A protein surface that sets a positive charge and exposed backbone groups beside aromatic rings and a proline poses a mixed chemical problem: a binder must cover the nonpolar parts while replacing the water it strips from the polar ones. Such a site lies on the WxcM-like domain-containing protein from Hymenobacteraceae, here the target of a 121-residue nanobody. Every structure and every change in binding described below comes from computation, not measurement.

Target sequence: MASVPYILKFDQFGSASEGFITTTQYADRLPFAVRRVFWTYDTPIDALRGNHANKTTEEVLVAVTGSVTIEAETSRGKNTFTLSSPNTGLYIPALCWTQITFSPDAVAICLASTDFDPQDYVHSYEEFKQLTAPR

Starting nanobody: EVQLVESGGGVVQPGGSLRLSCAASGFTFSNYFMSWVRQAPGKGPEWVSSIGSSGSLILYADSVKGRFTISRDNSKNTLYLQMNSLRPEDTALYYCARDSIDSPGGGYDVSSQGTLVTVSS

Computed backbone of the complex, before any changes:
Amino acid sequence: MASVPYILKFDQFGSASEGFITTTQYADRLPFAVRRVFWTYDTPIDALRGNHANKTTEEVLVAVTGSVTIEAETSRGKNTFTLSSPNTGLYIPALCWTQITFSPDAVAICLASTDFDPQDYVHSYEEFKQLTAPR
Amino acid sequence: EVQLVESGGGVVQPGGSLRLSCAASGFTFSNYFMSWVRQAPGKGPEWVSSIGSSGSLILYADSVKGRFTISRDNSKNTLYLQMNSLRPEDTALYYCARDSIDSPGGGYDVSSQGTLVTVSS
Repeated sequence: MASVPYILKFDQFGSASEGFITTTQYADRLPFAVRRVFWTYDTPIDALRGNHANKTTEEVLVAVTGSVTIEAETSRGKNTFTLSSPNTGLYIPALCWTQITFSPDAVAICLASTDFDPQDYVHSYEEFKQLTAPR
Repeated sequence: EVQLVESGGGVVQPGGSLRLSCAASGFTFSNYFMSWVRQAPGKGPEWVSSIGSSGSLILYADSVKGRFTISRDNSKNTLYLQMNSLRPEDTALYYCARDSIDSPGGGYDVSSQGTLVTVSS
């Protein structure tokens, strides 16, 4: 059964007068142990990002500031998600082709299940469709 | 104008060595991951190696590990590939590429034209 992307809600603590902390951990919310963290910032308004899938790597994407819109496609279909709160994340399974746009002020954090591996990338949509096609 | 120009290809016997160079211009070289890619006659592109913008985060295809060494000199805007213990199956057109920020190791947004490496006795 192919996994599908879905929204995660994280625990958030604090108040407007003190500020907030959002937290997560493998044993509680994440469906994988985190091997790599990276973040994206200063993305131009008209840039379309993503445009790949991963062969085995799973990810959780969080918009720390601003908003992020993700079009996510798997063998089960295509869905659009919007992240605009730091206590909300998007689980992105392996073999999920994404197209991502960012608001000008967006900072997005990605938690990934593997170390960086260029060989784990599905680089073209045609290859993605071949890998996810019914037999 | 963004350009990558490679050099150093040629004909070599099995077991020999070659060093490829790739000169970059028209962009801030030190801000990009860079890769070497090869394409054997009649085959699709095959990723060979990548190097991070600072010269760290070095990765190799299994087929070349221990034989090839990627490096870069950001002060000269130049990428290198040292190829040792060459085998006939290493025969290919080798080109350098600037990695796409979103699809490293195969999603290249600029590529050089390539230099032919032929390994034969």

Residues are numbered sequentially along each chain, not by an antibody scheme. In the starting model, the binder's Phe33, Trp47, Leu57 and Leu59 gather around target Phe116, Pro118 and Gln119. The binder's third hypervariable loop, from Ile101 onward, meets target Arg49, Gly50, His52, Phe116, Tyr121 and His123.

The first variant changes binder isoleucine 58 to threonine and tyrosine 108 to asparagine; neither original residue holds a steady contact with the target. Relative to the starting design, predicted binding improves greatly. Thr58 remains out of contact, but Asn108 forms a hydrogen bond to the backbone of target His123. That histidine also gains packing from binder Ser103 and a hydrogen bond from the Pro104 backbone, while losing one from Gly107. The short amide plausibly helps seat the loop, although the two replacements cannot be credited separately. Both are carried forward.

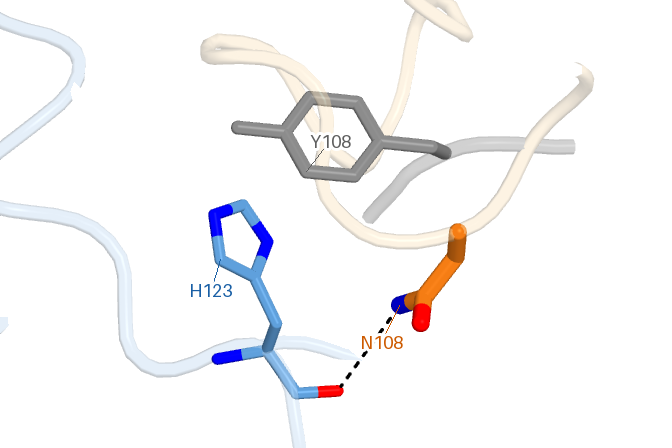
Tyrosine 108 to asparagine beside target His123, with the old side chain gray, the new one orange and the target blue. The close-ups each come from a single predicted structure, whose polar contacts are dashed; the text follows the consensus of the predictions, so the two can differ.

Serine 103 to asparagine and proline 104 to glutamine come together. The serine packs against and hydrogen-bonds to target His123; the proline touches target Phe116, Tyr121 and His123. In the prediction, the pair appears to compromise binding severely. The binder shifts, and Asn103 makes hydrogen bonds with target His52, Tyr121 and His123. However, Gln104 keeps only Phe116, and the backbone of binder Asp102 loses its bond to His52. The added polar contacts probably fail to repay the disturbed fit.

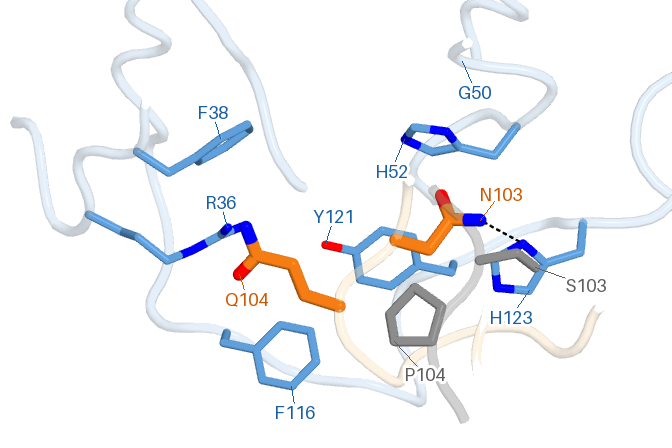
Serine 103 to asparagine and proline 104 to glutamine near target His52, Phe116, Tyr121 and His123, with the old binder laid onto the new pose.

Aspartate 102 to glycine alters a binder residue that forms a salt bridge with target Arg49, hydrogen-bonds to the backbone of target Gly50 and uses its own backbone to bond with target His52. Relative to the best design so far, the replacement makes the modelled interaction much weaker. No reliable bound arrangement emerges. Glycine removes the carboxylate and loosens the backbone, and either could matter.

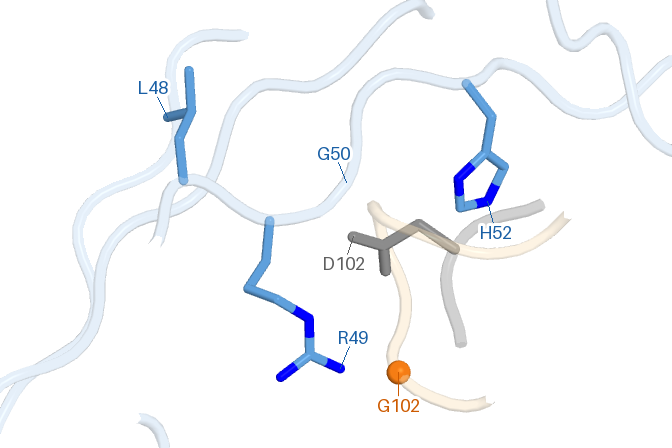
Aspartate 102 to glycine, laid onto the earlier pose near target Arg49, Gly50 and His52.

Aspartate 102 to glutamine offers target Arg49 and Gly50 a longer, neutral side chain that can still form hydrogen bonds. Computed binding deteriorates sharply, and the binder cannot be placed with confidence. Polarity alone seems a poor substitute for a short acid.

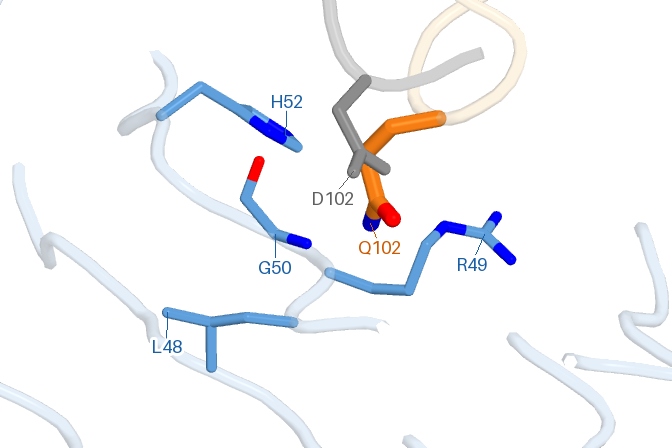
Aspartate 102 to glutamine, superimposed on the earlier pose beside target Arg49, Gly50 and His52.

Glycine 107 to tyrosine adds a ring at a binder position that currently has no lasting target contact. By prediction, it appears to boost binding. Tyr107 lies against target His123, while binder Ser103 gives up its hydrogen bond to that residue but stays packed against it. Covering the histidine with an aromatic surface probably outweighs the lost bond. Tyr107 joins Thr58 and Asn108 in the best design so far.

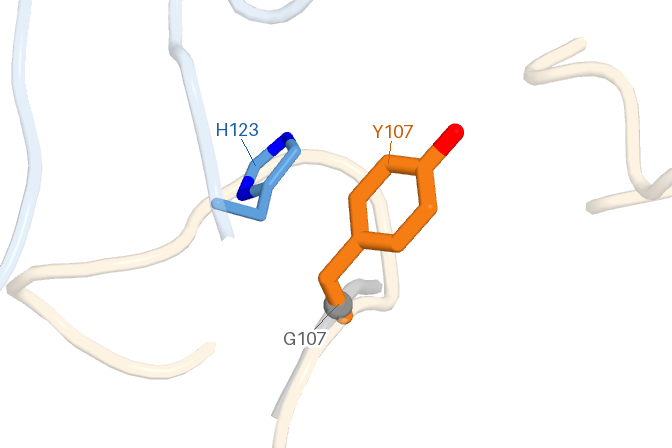
Glycine 107 to tyrosine, shown with target His123.

Serine 50 to valine is paired with asparagine 108 to serine. Binder Ser50 only grazes target Pro118, and Asn108 bonds to the backbone of target His123. Against the new best design, the pair makes the predicted interaction far weaker, leaving no trustworthy model of the complex. Valine may crowd its surroundings, or serine may be too short to reach the backbone; the effects are not separated.

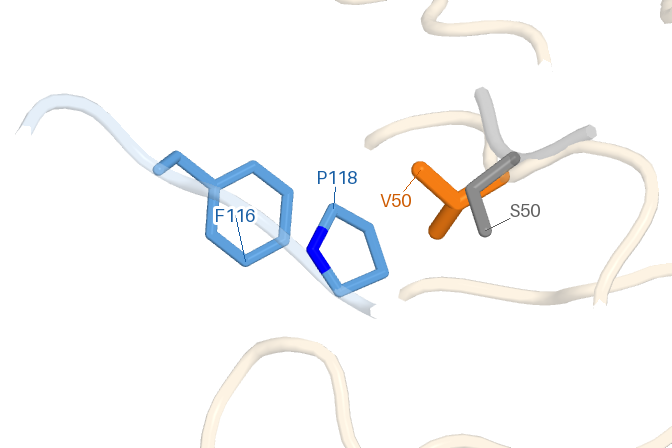
Serine 50 to valine near target Phe116 and Pro118.

Aspartate 102 to asparagine keeps nearly the same shape opposite target Arg49 and Gly50 but removes the charge. Predicted binding falls steeply, and the binder's position becomes uncertain. Because the replacement is so conservative in size, it strongly suggests that the carboxylate itself matters, most likely through its pairing with the arginine.

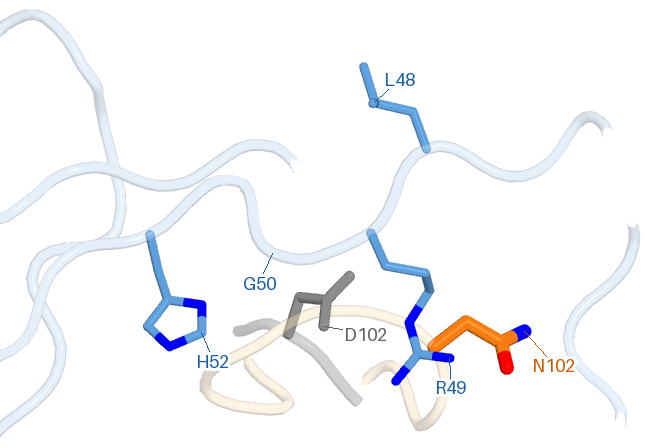
Aspartate 102 to asparagine, overlaid on the earlier pose with target Arg49, Gly50 and His52.

Serine 103 to arginine puts a long cation in place of the small residue resting on target His123. In the model, it appears to damage binding badly, and no dependable pose results. Bulk is a likely cause, perhaps compounded by repulsion from nearby target Arg49.

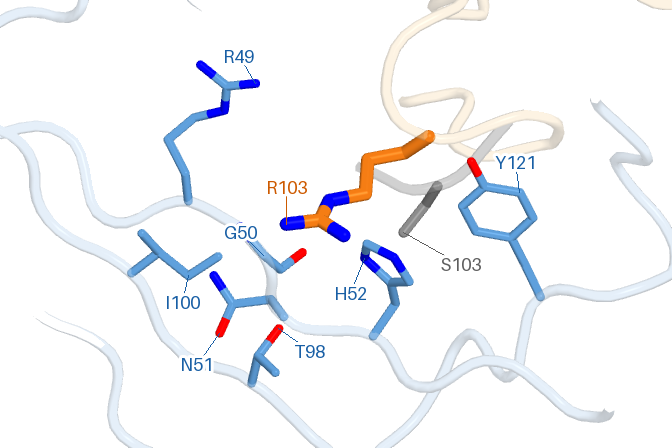
Serine 103 to arginine, laid onto the earlier pose among target Arg49, Asn51, His52 and Tyr121.

Leucine 59 to isoleucine moves one methyl branch in a binder side chain that touches target Phe116 and Pro118. Relative to the best design so far, this makes the computed interaction much weaker. Ile59 touches the same partners, so the contacts do not explain the result. Branching nearer the backbone may subtly spoil the fit.

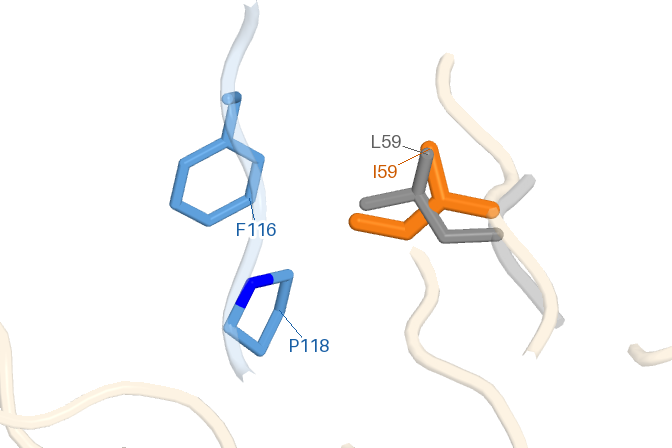
Leucine 59 to isoleucine beside target Phe116 and Pro118.

Proline 104 to isoleucine replaces a ring that now sits against target Phe116, Pro118 and Tyr121. Modelled binding deteriorates greatly. Ile104 retains only Phe116. Although binder Ser103 regains its hydrogen bond to target His123, Tyr107 and Asn108 lose their contacts there, and binder Phe33 parts from Phe116. Such scattered losses suggest that proline shapes the loop as well as supplying nonpolar surface.

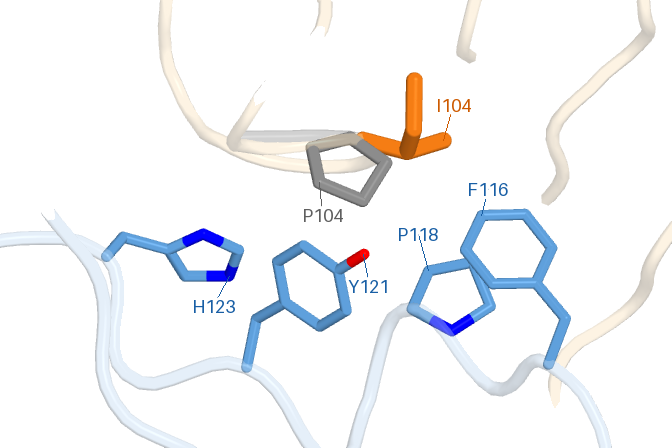
Proline 104 to isoleucine with target Phe116, Pro118, Tyr121 and His123.

Phenylalanine 33 to tyrosine adds a hydroxyl to a ring touching target Phe116, while aspartate 102 to glutamate lengthens the acid paired with target Arg49. Together they appear to compromise predicted binding heavily. No convincing complex forms in the model, so it is unclear whether the hydroxyl, the longer acid or both are responsible.

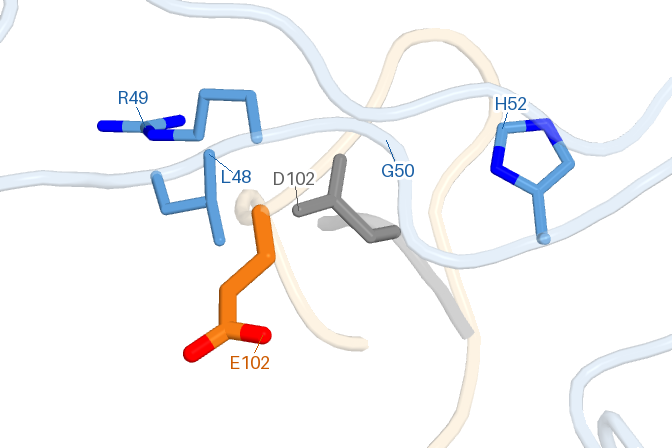
Aspartate 102 to glutamate near target Leu48, Arg49, Gly50 and His52.

Serine 50 to leucine and isoleucine 101 to tyrosine enlarge two binder residues, the first brushing target Pro118 and the second lying against target Arg49. They make the expected interaction far weaker, with no well-defined placement of the binder. Crowding at either position is plausible. Both variants that put a larger, nonpolar residue at binder position 50 fare poorly, but neither changes it alone.

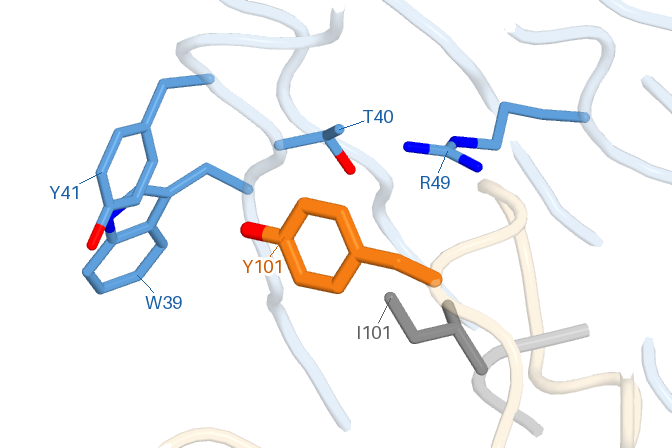
Isoleucine 101 to tyrosine near target Trp39, Thr40, Tyr41 and Arg49.

Leucine 57 to phenylalanine accompanies asparagine 108 to histidine. The leucine touches target Phe116, and the asparagine bonds to the backbone of target His123. Predicted binding drops far below that of the best design so far. Phe57 still meets Phe116, and His108 keeps the hydrogen bond while adding packing against His123, but binder Phe33 loses its contact with Phe116. The larger ring at 57 may displace its neighbour, though a cost from His108 cannot be excluded.

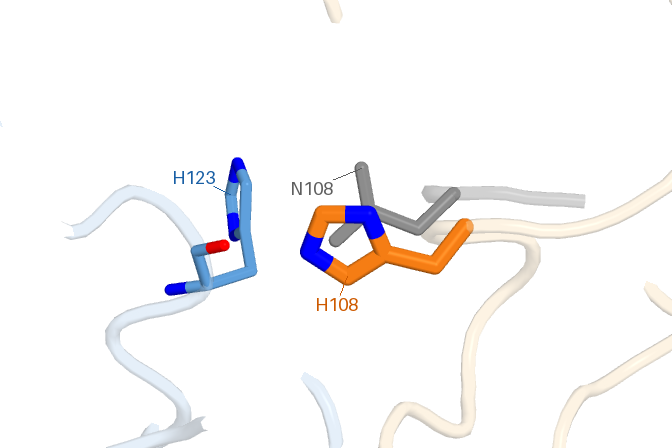
Asparagine 108 to histidine beside target His123.

Serine 103 to glutamate brings a negative charge to the binder position nestled against target His123. By computation, it appears to impair binding severely, and the bound geometry is unresolved. With arginine and glutamate both disfavored, and asparagine part of another poor variant, limited room is a simpler explanation than the sign of the charge.

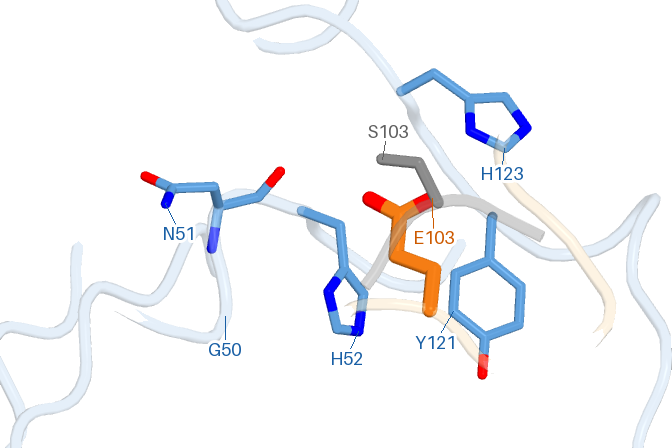
Serine 103 to glutamate, superimposed on the earlier pose near target His52, Tyr121 and His123.

Serine 103 to alanine and asparagine 108 to tyrosine alter two partners of target His123, removing a hydroxyl and restoring the starting residue at 108. The pair makes the predicted interaction much weaker, and no pose can be relied on. Losing the asparagine's bond to the target backbone may contribute, so the variant does not establish whether alanine alone is tolerated.

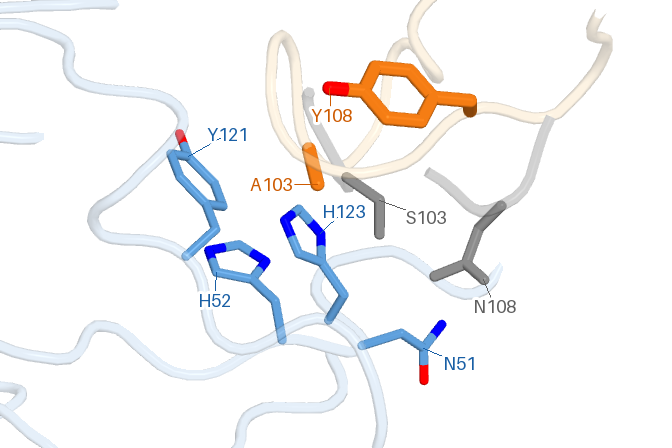
Serine 103 to alanine and asparagine 108 to tyrosine, laid onto the earlier pose with target Asn51, His52, Tyr121 and His123.

Aspartate 102 to tyrosine and proline 104 to phenylalanine put aromatic rings in place of the acid at target Arg49 and the proline at target Phe116, Pro118 and Tyr121. Computed binding worsens drastically, without a credible docked arrangement. The likely reason is that the loop loses both its salt bridge and its backbone constraint, in line with the single replacements at these positions.

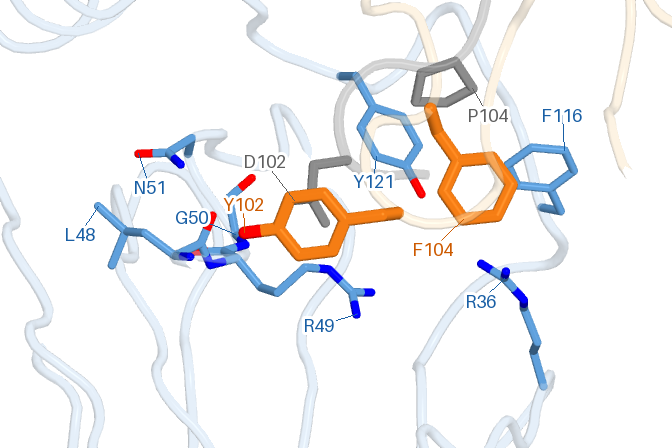
Aspartate 102 to tyrosine and proline 104 to phenylalanine, overlaid on the earlier pose near target Arg49, Gly50, Phe116 and Tyr121.

Leucine 59 to proline, at the contact with target Phe116 and Pro118, is combined with aspartate 102 to glutamate, at the contact with target Arg49, Gly50 and His52. The combination appears to weaken predicted binding greatly. Pro59 keeps both partners. Glu102 keeps the salt bridge and the hydrogen bond to Gly50, but loses the packing on Gly50 and the backbone bond to His52, and binder Asn108 loses its bond to target His123. The longer acid may push the loop out of register, or proline may distort its strand; a salt bridge does not by itself secure the fit.

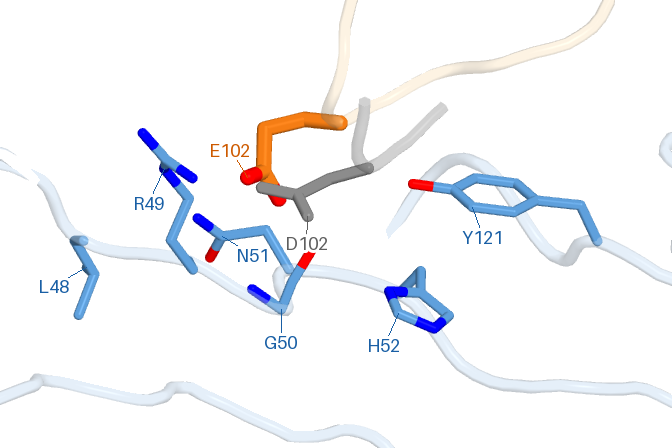
Aspartate 102 to glutamate among target Arg49, Gly50, His52 and Tyr121.

Phenylalanine 33 to leucine and isoleucine 101 to threonine shrink the binder side chains touching target Phe116 and Arg49, respectively. Relative to the best design so far, they make the modelled interaction far weaker, and the binder's orientation is left in doubt. Reduced nonpolar contact at one or both positions is a reasonable inference.

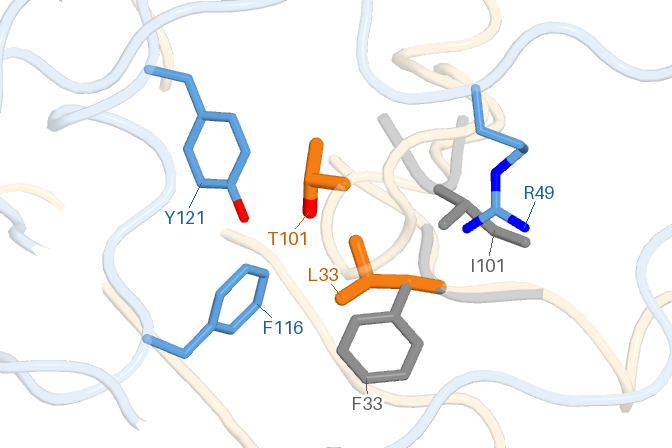
Phenylalanine 33 to leucine and isoleucine 101 to threonine, laid onto the earlier pose with target Arg49, Phe116 and Tyr121.

The best design overall carries isoleucine 58 to threonine, glycine 107 to tyrosine and tyrosine 108 to asparagine. It is predicted to bind far better than the starting nanobody, with moderate confidence in the modelled interface.

Final nanobody: EVQLVESGGGVVQPGGSLRLSCAASGFTFSNYFMSWVRQAPGKGPEWVSSIGSSGSLTLYADSVKGRFTISRDNSKNTLYLQMNSLRPEDTALYYCARDSIDSPGGYNDVSSQGTLVTVSS

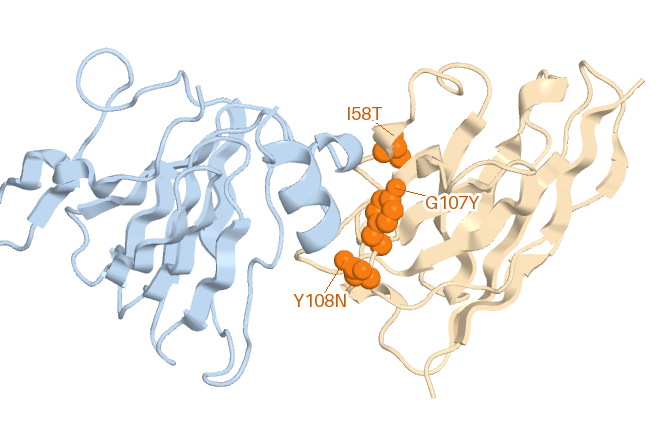
The whole final complex, with the target pale blue, the binder pale orange and the side chains that differ from the start as orange spheres.

The predictions favor a binder that satisfies three neighbouring parts of this target. At target Arg49, Gly50 and His52, they favor a short acid, binder Asp102, with Ile101 packed against the arginine. Over target Phe116, Pro118, Gln119 and Tyr121, they favor keeping the nonpolar surface of binder Phe33, Trp47, Leu57, Leu59 and Pro104; single replacements support leucine at 59 and proline at 104, whereas Trp47 is untested. Around target His123, they favor a small serine at binder position 103, an aromatic tyrosine at 107 and, on evidence from paired replacements only, an asparagine at 108 that reaches the backbone.

They disfavor neutralizing Asp102, enlarging Ser103, replacing Pro104 and moving the branch of Leu59. Lengthening the acid, enlarging binder Ser50 and altering Phe33, Leu57 or Ile101 also look risky, though none is tested alone. The predicted gains accompany new contacts at target His123 from binder positions that had none, with the salt bridge and the nonpolar patch left intact.